# Nanobody design against a Caenibius DUF305 protein

The target is a DUF305 domain-containing protein from Caenibius, and the sequence used here may cover just one domain. The site is a mostly helical surface edged by loops.

Target sequence: MNCTPVRPAFISLTLLAGLTACTSTSDRYPSLAIRDAERAYASGAFDSHPTPPPAPVELSAALVQKLSQLQGQAQQAHHAFLAAAPRTRTLVNSARGSAIASDSWVAAQIGISGLEAHRNRAMVAMADLDALLLQTEIEGGAREAVQQAHTAVDSMIHEEDSVLSSLKGQLQQ

Starting nanobody: QVQLVESGGGLVQAGGSLRLSCAASGSLSSSSIMGWYRQAPGKQRELVAAIATNGYTAYADSVKGRFTLSRDNAKNTVYLQMNSLKPEDTAVYYCNVFDRGNYWGQGTQVTVSS

Co-folded model of the target and the binder:
């Protein structure tokens, strides 16, 4: 049984009624319907009620607070990474040339794993910043700030990756 | 690196006014956000007001209509005019700059006596 073959010539447009899905021009308006919801307004509420005043020039307070929290989380993780890096570097230097699973090699690996844990906390903030970029691309004023935060945290993570790559390479010598 | 210099705090009676200012040193990008947070004893730091270079502002609900934030982009300075002050506005007020990093001032005490 073929559900698609229906595309008669005079309605070349298809049915995808399925459409469908697509189509969804449904009139379900959105809510139109909307009455609810603001839906009412899709039905012409504009005409039956005074034109709303122009939207004020606003920044989302929730977004500004979230950006501060995420940047702070990334900075905290980065500072913890940098604070732990000198000791881990000492452990790696002491373990150069040691056999795998020797005590000194294990101590160096534990140090490296500790640095990776700090980096992973910064990555959590990065993931949330990625999500915010999708939400704020149309919000006034804040989109550039989210982009800046993303770039700043990305720079922290690249620095951390460089340190980790160097330490891991030294330990494998 | 951005350094922030705050001024204008102090003691005032309820119903009074104060004006805080904060000047940022160094270059700020066109996407920077400047503003103020506050922290009362025993509470978490909360946003008071923020303003982008294009003039878009955010205010905490508790200060809307009483506080006005303005920004001078040429001086990298932000001003918070606080009117109709209430005892619950008592806090340390921190200047904040969000510009490829999150920079904080040392804080200035605002005390509103009843």
């Amino acid at each position: 049984m073929n559900c698609t073959p229906v595309r008669p010539a005079f309605i070349s447009l298809t049915l995808l009624a399925g459409l469908t899905a697509c189509t969804s021009t449904s009139d379900r308006y959105p809510s139109l319907a909307i009455r609810d919801a603001e839906r009412a307004y899709a039905s012409g509420a504009f005409d039956s009620h005074p034109t709303p005043p122009p939207a004020p020039v606003e920044l989302s307070a929730a977004l500004v607070q979230k950006l501060s929290q995420l940047q702070g989380q990334a900075q905290q993780a980065h500072h913890a990474f940098l604070a732990a890096a000198p000791r881990t570097r000492t452990l790696v230097n002491s373990a150069r040339g040691s056999a795998i699973a020797s005590d000194s090699w294990v101590a160096a690996q534990i140090g490296i794993s500790g640095l990776e844990a700090h980096r992973n906390r910064a990555m959590v903030a990065m993931a949330d910043l990625d999500a915010l970029l999708l939400q704020t691309e149309i919000e006034g004023g804040a989109r550039e700030a989210v982009q800046q935060a993303h770039t700043a945290v990305d720079s922290m993570i690249h620095e951390e990756d460089s340190v980790l790559s160097s330490l891991k390479g030294q330990l494998q010598q | 690196q951005v350094q922030l210099v705050e001024s204008g705090g102090g003691l005032v009676q309820a119903g009074g006014s104060l004006r805080l200012s904060c000047a940022a040193s160094g270059s700020l990008s066109s996407s920077s956000i400047m503003g103020w947070y506050r922290q009362a004893p025993g509470k978490q730091r909360e946003l008071v007001a923020a303003i982008a270079t294009n003039g878009y502002t955010a205010y905490a609900d508790s200060v809307k209509g009483r506080f006005t934030l303005s920004r001078d982009n040429a001086k990298n300075t932000v001003y918070l005019q606080m009117n109709s002050l209430k005892p619950e506005d008592t806090a340390v007020y921190y200047c904040n700059v969000f510009d490829r990093g999150n920079y904080w001032g040392q804080g200035t005490q605002v005390t509103v006596s009843s």

Numbering runs sequentially along each chain, without an antibody scheme. One helical stretch of the target presents Val64, Leu67, Ser68 and Gln71, and another presents Glu144, Ala145 and Gln148, with Leu59 in a neighboring loop. The nanobody initially meets the first through its framework, CDR2 and CDR3, the second mainly through CDR1 and CDR3, and the loop through CDR2.

All structures here are computed, and every statement about binding is a prediction from a modeled interface rather than a measurement.

## 1. Position 56

Changing CDR2 tyrosine 56 to aspartate is expected to enhance affinity. The tyrosine lies against target Val57, Leu59, Gly140 and Gly141, whereas aspartate keeps only Leu59. Elsewhere, binder Ser31 gains a backbone hydrogen bond to target Gln148, while binder Thr57 and Asp99 lose hydrogen bonds. A small polar residue may suit this loop edge better than a ring, though the contacts alone do not explain the gain. This mutant becomes the running best.

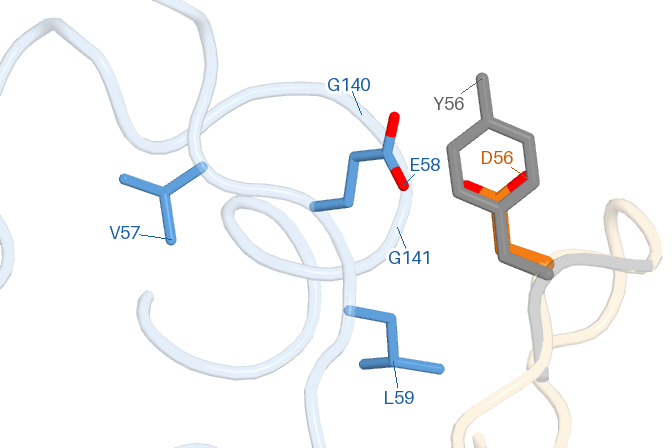
Tyrosine 56 to aspartate near target Val57, Leu59 and Gly141, with the old side chain gray, the new one orange and target residues blue. Here and below, any dashes link polar atoms that lie close in one sampled model; the discussion ignores those that don't recur across predictions.

## 2. Position 98

Substituting CDR3 phenylalanine 98 to leucine gives a predicted gain. Both side chains rest on target Leu67, Ser68 and Gln71, but leucine gives up Ala145, Ala149 and a backbone hydrogen bond to Gln148. The smaller hydrophobic group may fit more easily against the helices. Leu98 joins Asp56 in the running best.

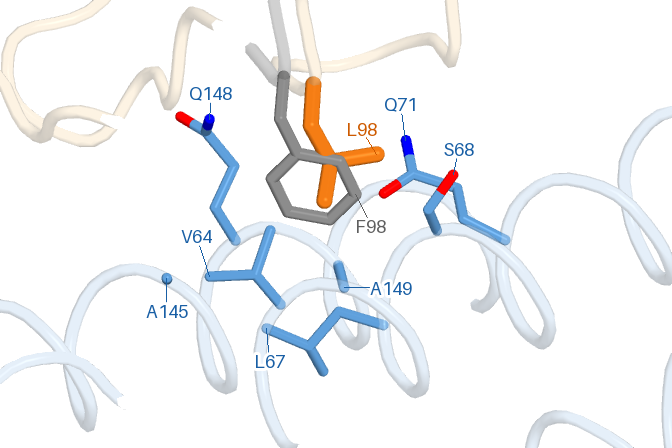
Phenylalanine 98 to leucine among target Leu67, Ser68, Gln71 and Ala145.

## 3. Positions 56, 57 and 102

Together, aspartate 56 to serine, threonine 57 to isoleucine and asparagine 102 to serine leave predicted affinity about level. Ser56 hydrogen-bonds to the backbone of target Val57, and residue 57 still only grazes target Leu59. Ser102 retains bonds to target Ser68 and Gln75 but loses the one to the Ser68 backbone. These changes may offset one another, and the running best stands.

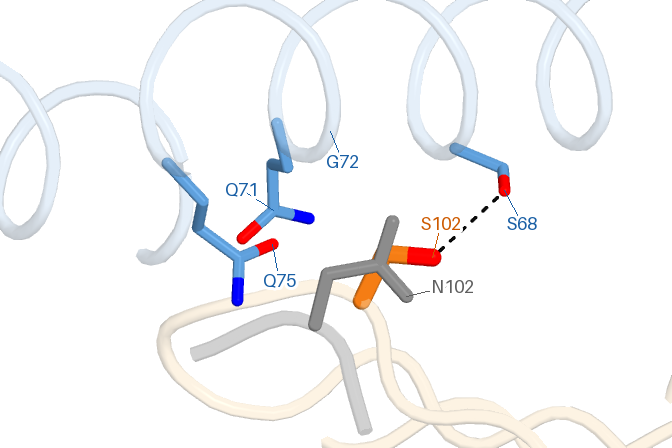
Asparagine 102 to serine beside target Ser68, Gln71 and Gln75.

## 4. Position 99

Changing CDR3 aspartate 99 to lysine brings a large predicted loss. Its backbone hydrogen bond to target Gln71 survives. Binder Arg100 gains contacts, including a salt bridge to target Glu159, while binder Ile33 leaves target Ala145. Reversing the charge may shift the interface in a way the new contacts cannot repay.

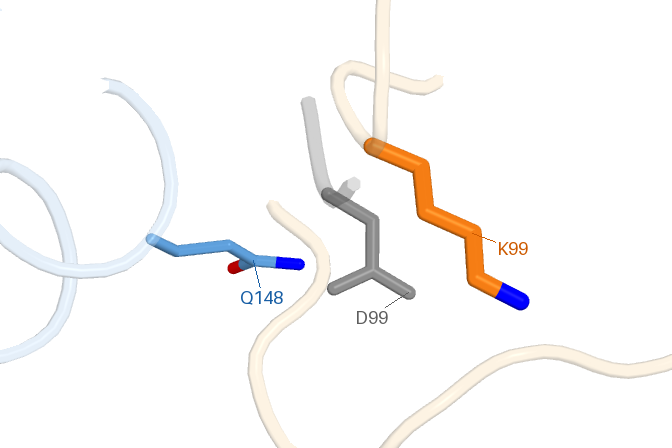
Aspartate 99 to lysine near target Gln148.

## 5. Positions 31, 99 and 101

The mutant combining serine 31 to glycine, aspartate 99 to asparagine and glycine 101 to leucine underperforms badly in silico. In the running best, Ser31 touches target Gln148 and the Asp99 backbone bonds to target Gln71. The mutant cannot be placed reliably, so its contacts are unknown and no single substitution can be blamed.

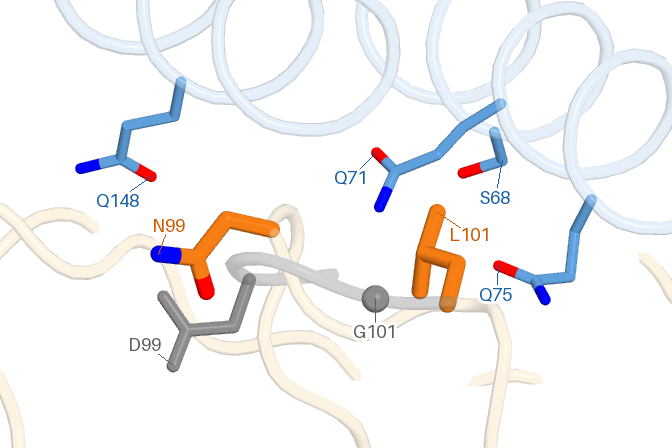
Aspartate 99 to asparagine and glycine 101 to leucine, with target Gln71, Gln75 and Gln148.

## 6. Position 101

Changing glycine 101 to threonine makes little difference to predicted affinity. Either residue merely brushes target Gln71 and Gln75, suggesting room for a modest side chain but little for it to do. The running best keeps glycine.

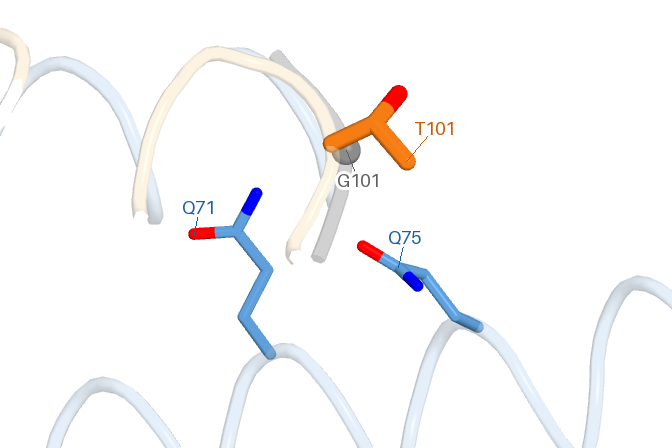
Glycine 101 to threonine beside target Gln71 and Gln75.

## 7. Position 99

Substituting aspartate 99 to arginine is expected to reduce affinity sharply. No dependable bound arrangement emerges, so the fate of the backbone bond to target Gln71 is unknown. Alongside the lysine result, this suggests that long, positive side chains are poorly tolerated here.

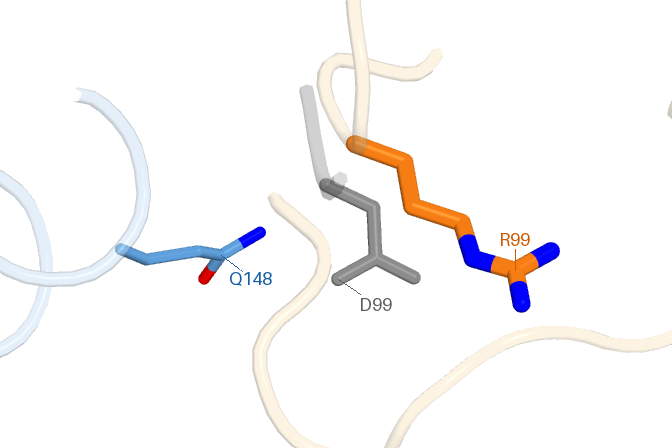
Aspartate 99 to arginine, shown with target Gln148.

## 8. Positions 31, 58 and 99

Serine 31 to phenylalanine, alanine 58 to isoleucine and aspartate 99 to glutamate are roughly neutral together in silico. Phe31 extends from target Gln148 onto Glu144 and Ala145, and Ile58 adds target Ala61 and Val64. However, binder Ile33 and Ala50 lose their contacts with target Ala145 and Val64 respectively, so the larger residues may simply take over from their neighbors. Glu99 preserves the negative charge and the backbone bond to target Gln71. Nothing is carried forward.

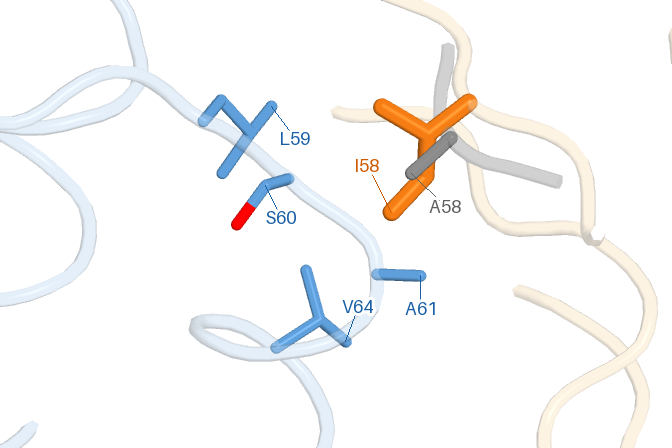
Alanine 58 to isoleucine against target Leu59, Ser60, Ala61 and Val64.

## 9. Position 56

Changing aspartate 56 to tryptophan produces a predicted loss. Aspartate now only skims target Leu59, while the indole covers target Pro56, Val57, Leu59, Gly141 and Ala142, and binder Ala58 loses target Ser60. As with tyrosine, broader contact does not help, perhaps because bulk disturbs how CDR2 sits.

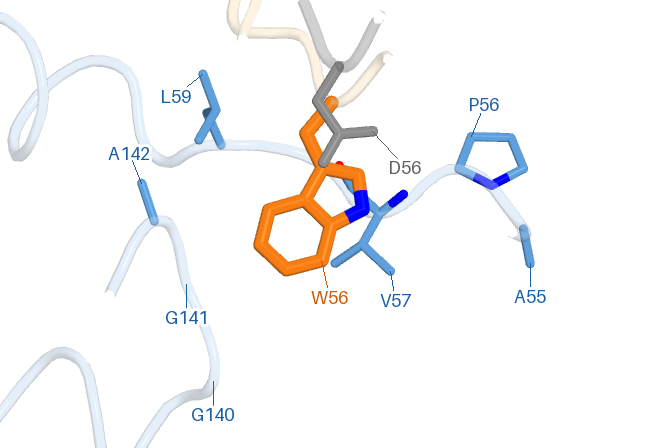
Aspartate 56 to tryptophan among target Pro56, Val57, Leu59 and Gly141.

## 10. Position 99

The aspartate 99 to glutamine mutant underperforms in silico. The backbone bond to target Gln71 remains, and binder Leu98 gains one to target Gln148, so the contacts do not account for the loss. Since glutamate is tolerated in mutant 8, albeit with other substitutions, the missing negative charge is a plausible cause.

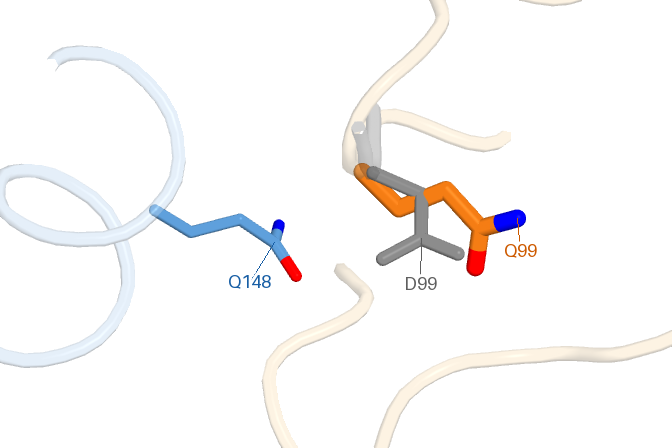
Aspartate 99 to glutamine near target Gln148.

## 11. Positions 98, 101 and 102

Combining leucine 98 to isoleucine, glycine 101 to proline and asparagine 102 to glycine gives a large predicted loss. The mutant has no trustworthy placement on the target. Glycine lacks the side chain with which Asn102 bonds to target Ser68, and proline and the branching of isoleucine could reshape CDR3, but these effects cannot be separated.

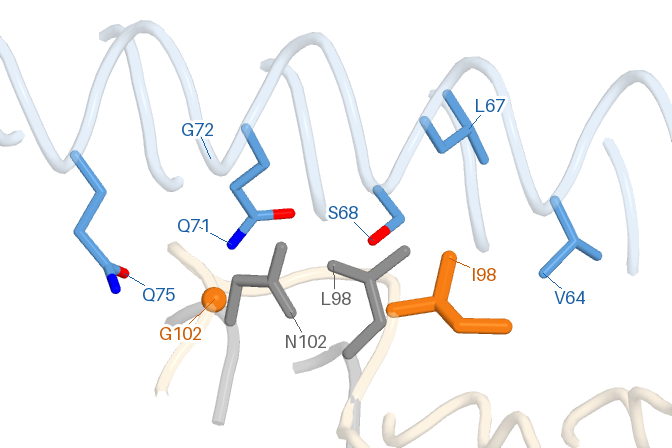
Leucine 98 to isoleucine and asparagine 102 to glycine near target Leu67 and Ser68, with the mutant overlaid on the earlier design's pose.

## 12. Positions 98, 100 and 102

Leucine 98 to asparagine, arginine 100 to glutamate and asparagine 102 to serine are jointly expected to reduce affinity. Asn98 keeps target Ser68 but loses Leu67 and Gln71, and the backbone bond of binder residue 100 moves from target Gln71 to Gln148. Ser102 still bonds to target Ser68 and Gln75. Lost hydrophobic contact at position 98 is a reasonable suspect, though it is not tested alone.

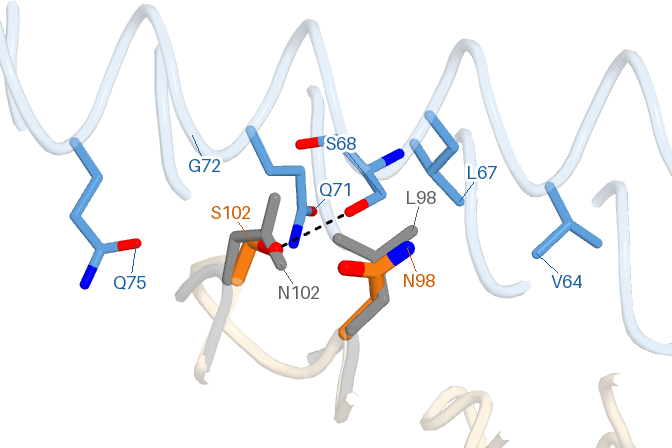
Asparagine 102 to serine and leucine 98 to asparagine near target Leu67, Ser68 and Gln71, with the old binder overlaid on the new pose.

## 13. Position 56

Substituting aspartate 56 to leucine yields a predicted loss. Leucine leans on target Val57 in place of the faint Leu59 contact, and binder Ala58 again loses target Ser60. The apparent penalty for hydrophobic bulk thus seems to extend beyond aromatic rings.

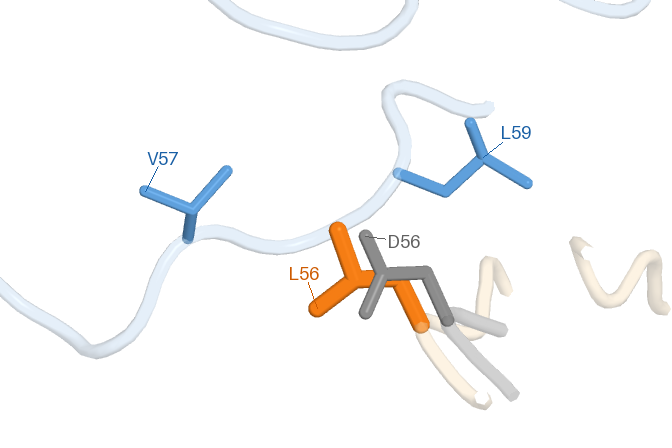
Aspartate 56 to leucine beside target Val57 and Leu59.

## 14. Position 100

With arginine 100 to isoleucine, predicted affinity is essentially unchanged. Both residues bond to target Gln71 through their backbone, which may explain why the side chain matters little. The running best retains arginine.

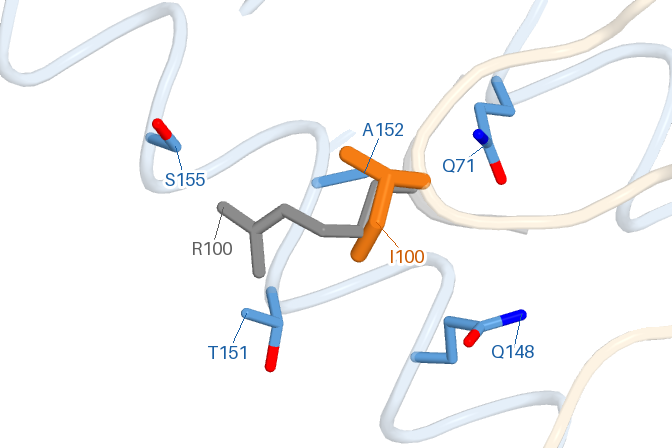
Arginine 100 to isoleucine near target Gln71, Gln148 and Ala152.

## 15. Positions 98, 101 and 102

A mutant with leucine 98 to asparagine, glycine 101 to serine and asparagine 102 to glycine underperforms by a wide margin in silico. Asn98 trades leucine's hold on target Leu67, Ser68 and Gln71 for glancing contacts, and Ser101 hardly reaches target Gln75. Gly102 loses the bonds to target Ser68 and Gln75. Weakening both CDR3 attachments to this helix probably explains the loss.

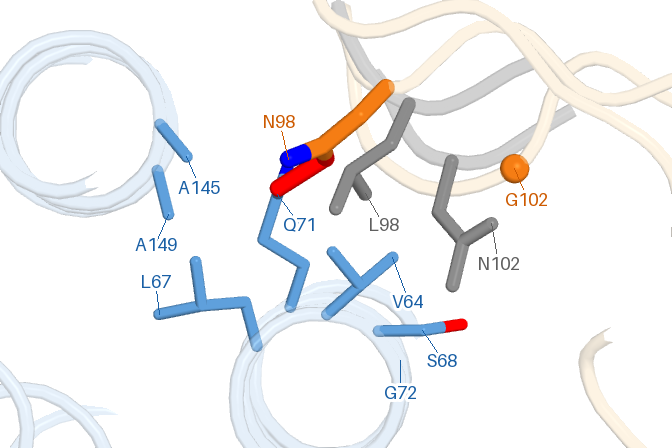
Leucine 98 to asparagine and asparagine 102 to glycine near target Leu67, Ser68 and Gln71.

## 16. Positions 29, 31 and 57

The mutant carrying serine 29 to threonine, serine 31 to glycine and threonine 57 to isoleucine outperforms the running best in silico. Thr29 turns a faint contact with target Gln148 into close packing and a hydrogen bond, while Gly31 largely releases that glutamine. Ile57, like threonine, only grazes target Leu59. Binder Ala52 now meets target Gly141, whose backbone also hydrogen-bonds to binder Asp56. The loops may settle more closely, but the credit belongs to the set, and all three substitutions are kept.

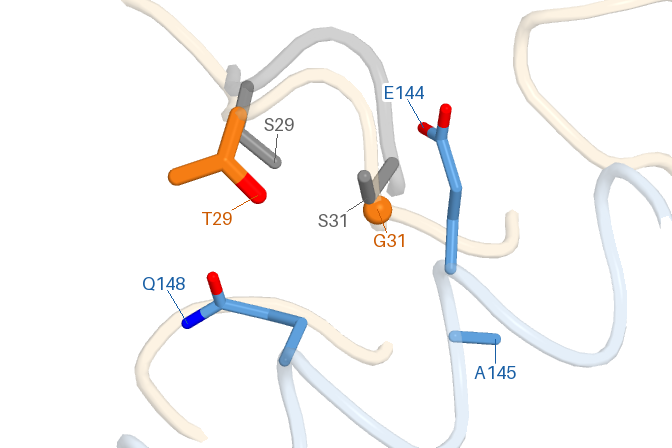
Serine 31 to glycine and serine 29 to threonine beside target Glu144, Ala145 and Gln148.

## The resulting design

Mutant 16 is the overall best, with a large predicted gain over the start. It carries Thr29, Gly31, Asp56, Ile57 and Leu98, and its interface is modeled with confidence.

Final nanobody: QVQLVESGGGLVQAGGSLRLSCAASGSLTSGSIMGWYRQAPGKQRELVAAIATNGDIAYADSVKGRFTLSRDNAKNTVYLQMNSLKPEDTAVYYCNVLDRGNYWGQGTQVTVSS

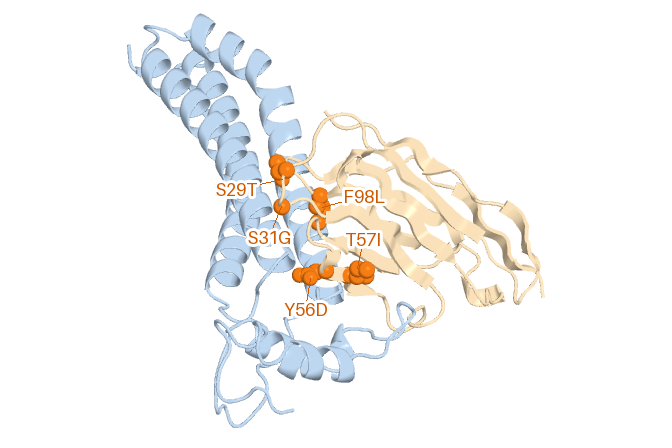
The final complex, with the target pale blue, the binder pale orange and side chains that differ from the start as orange spheres.

## What this target wants from a binder

In CDR3, the predictions favor a medium hydrophobic residue, Leu98, against target Leu67 and Ser68, an acidic residue at 99, and a hydrogen-bonding side chain such as Asn102 facing target Ser68. In CDR2 they favor small, polar Asp56 near target Leu59 and Gly141. In CDR1, Thr29 and Ser30 supply hydrogen bonds to target Gln148 and Glu144, although Thr29 is supported only together with Gly31 and Ile57. Binder Ile33, Leu47 and Ala50 provide nonpolar contact but are never varied.

The predictions argue against hydrophobic bulk at binder position 56 and against removing, or especially reversing, the charge at 99. Combinations containing asparagine at 98 or glycine at 102 also fare poorly. Isoleucine at 100 and threonine at 101 are tolerated without benefit, and added contact alone is an unreliable guide to predicted affinity.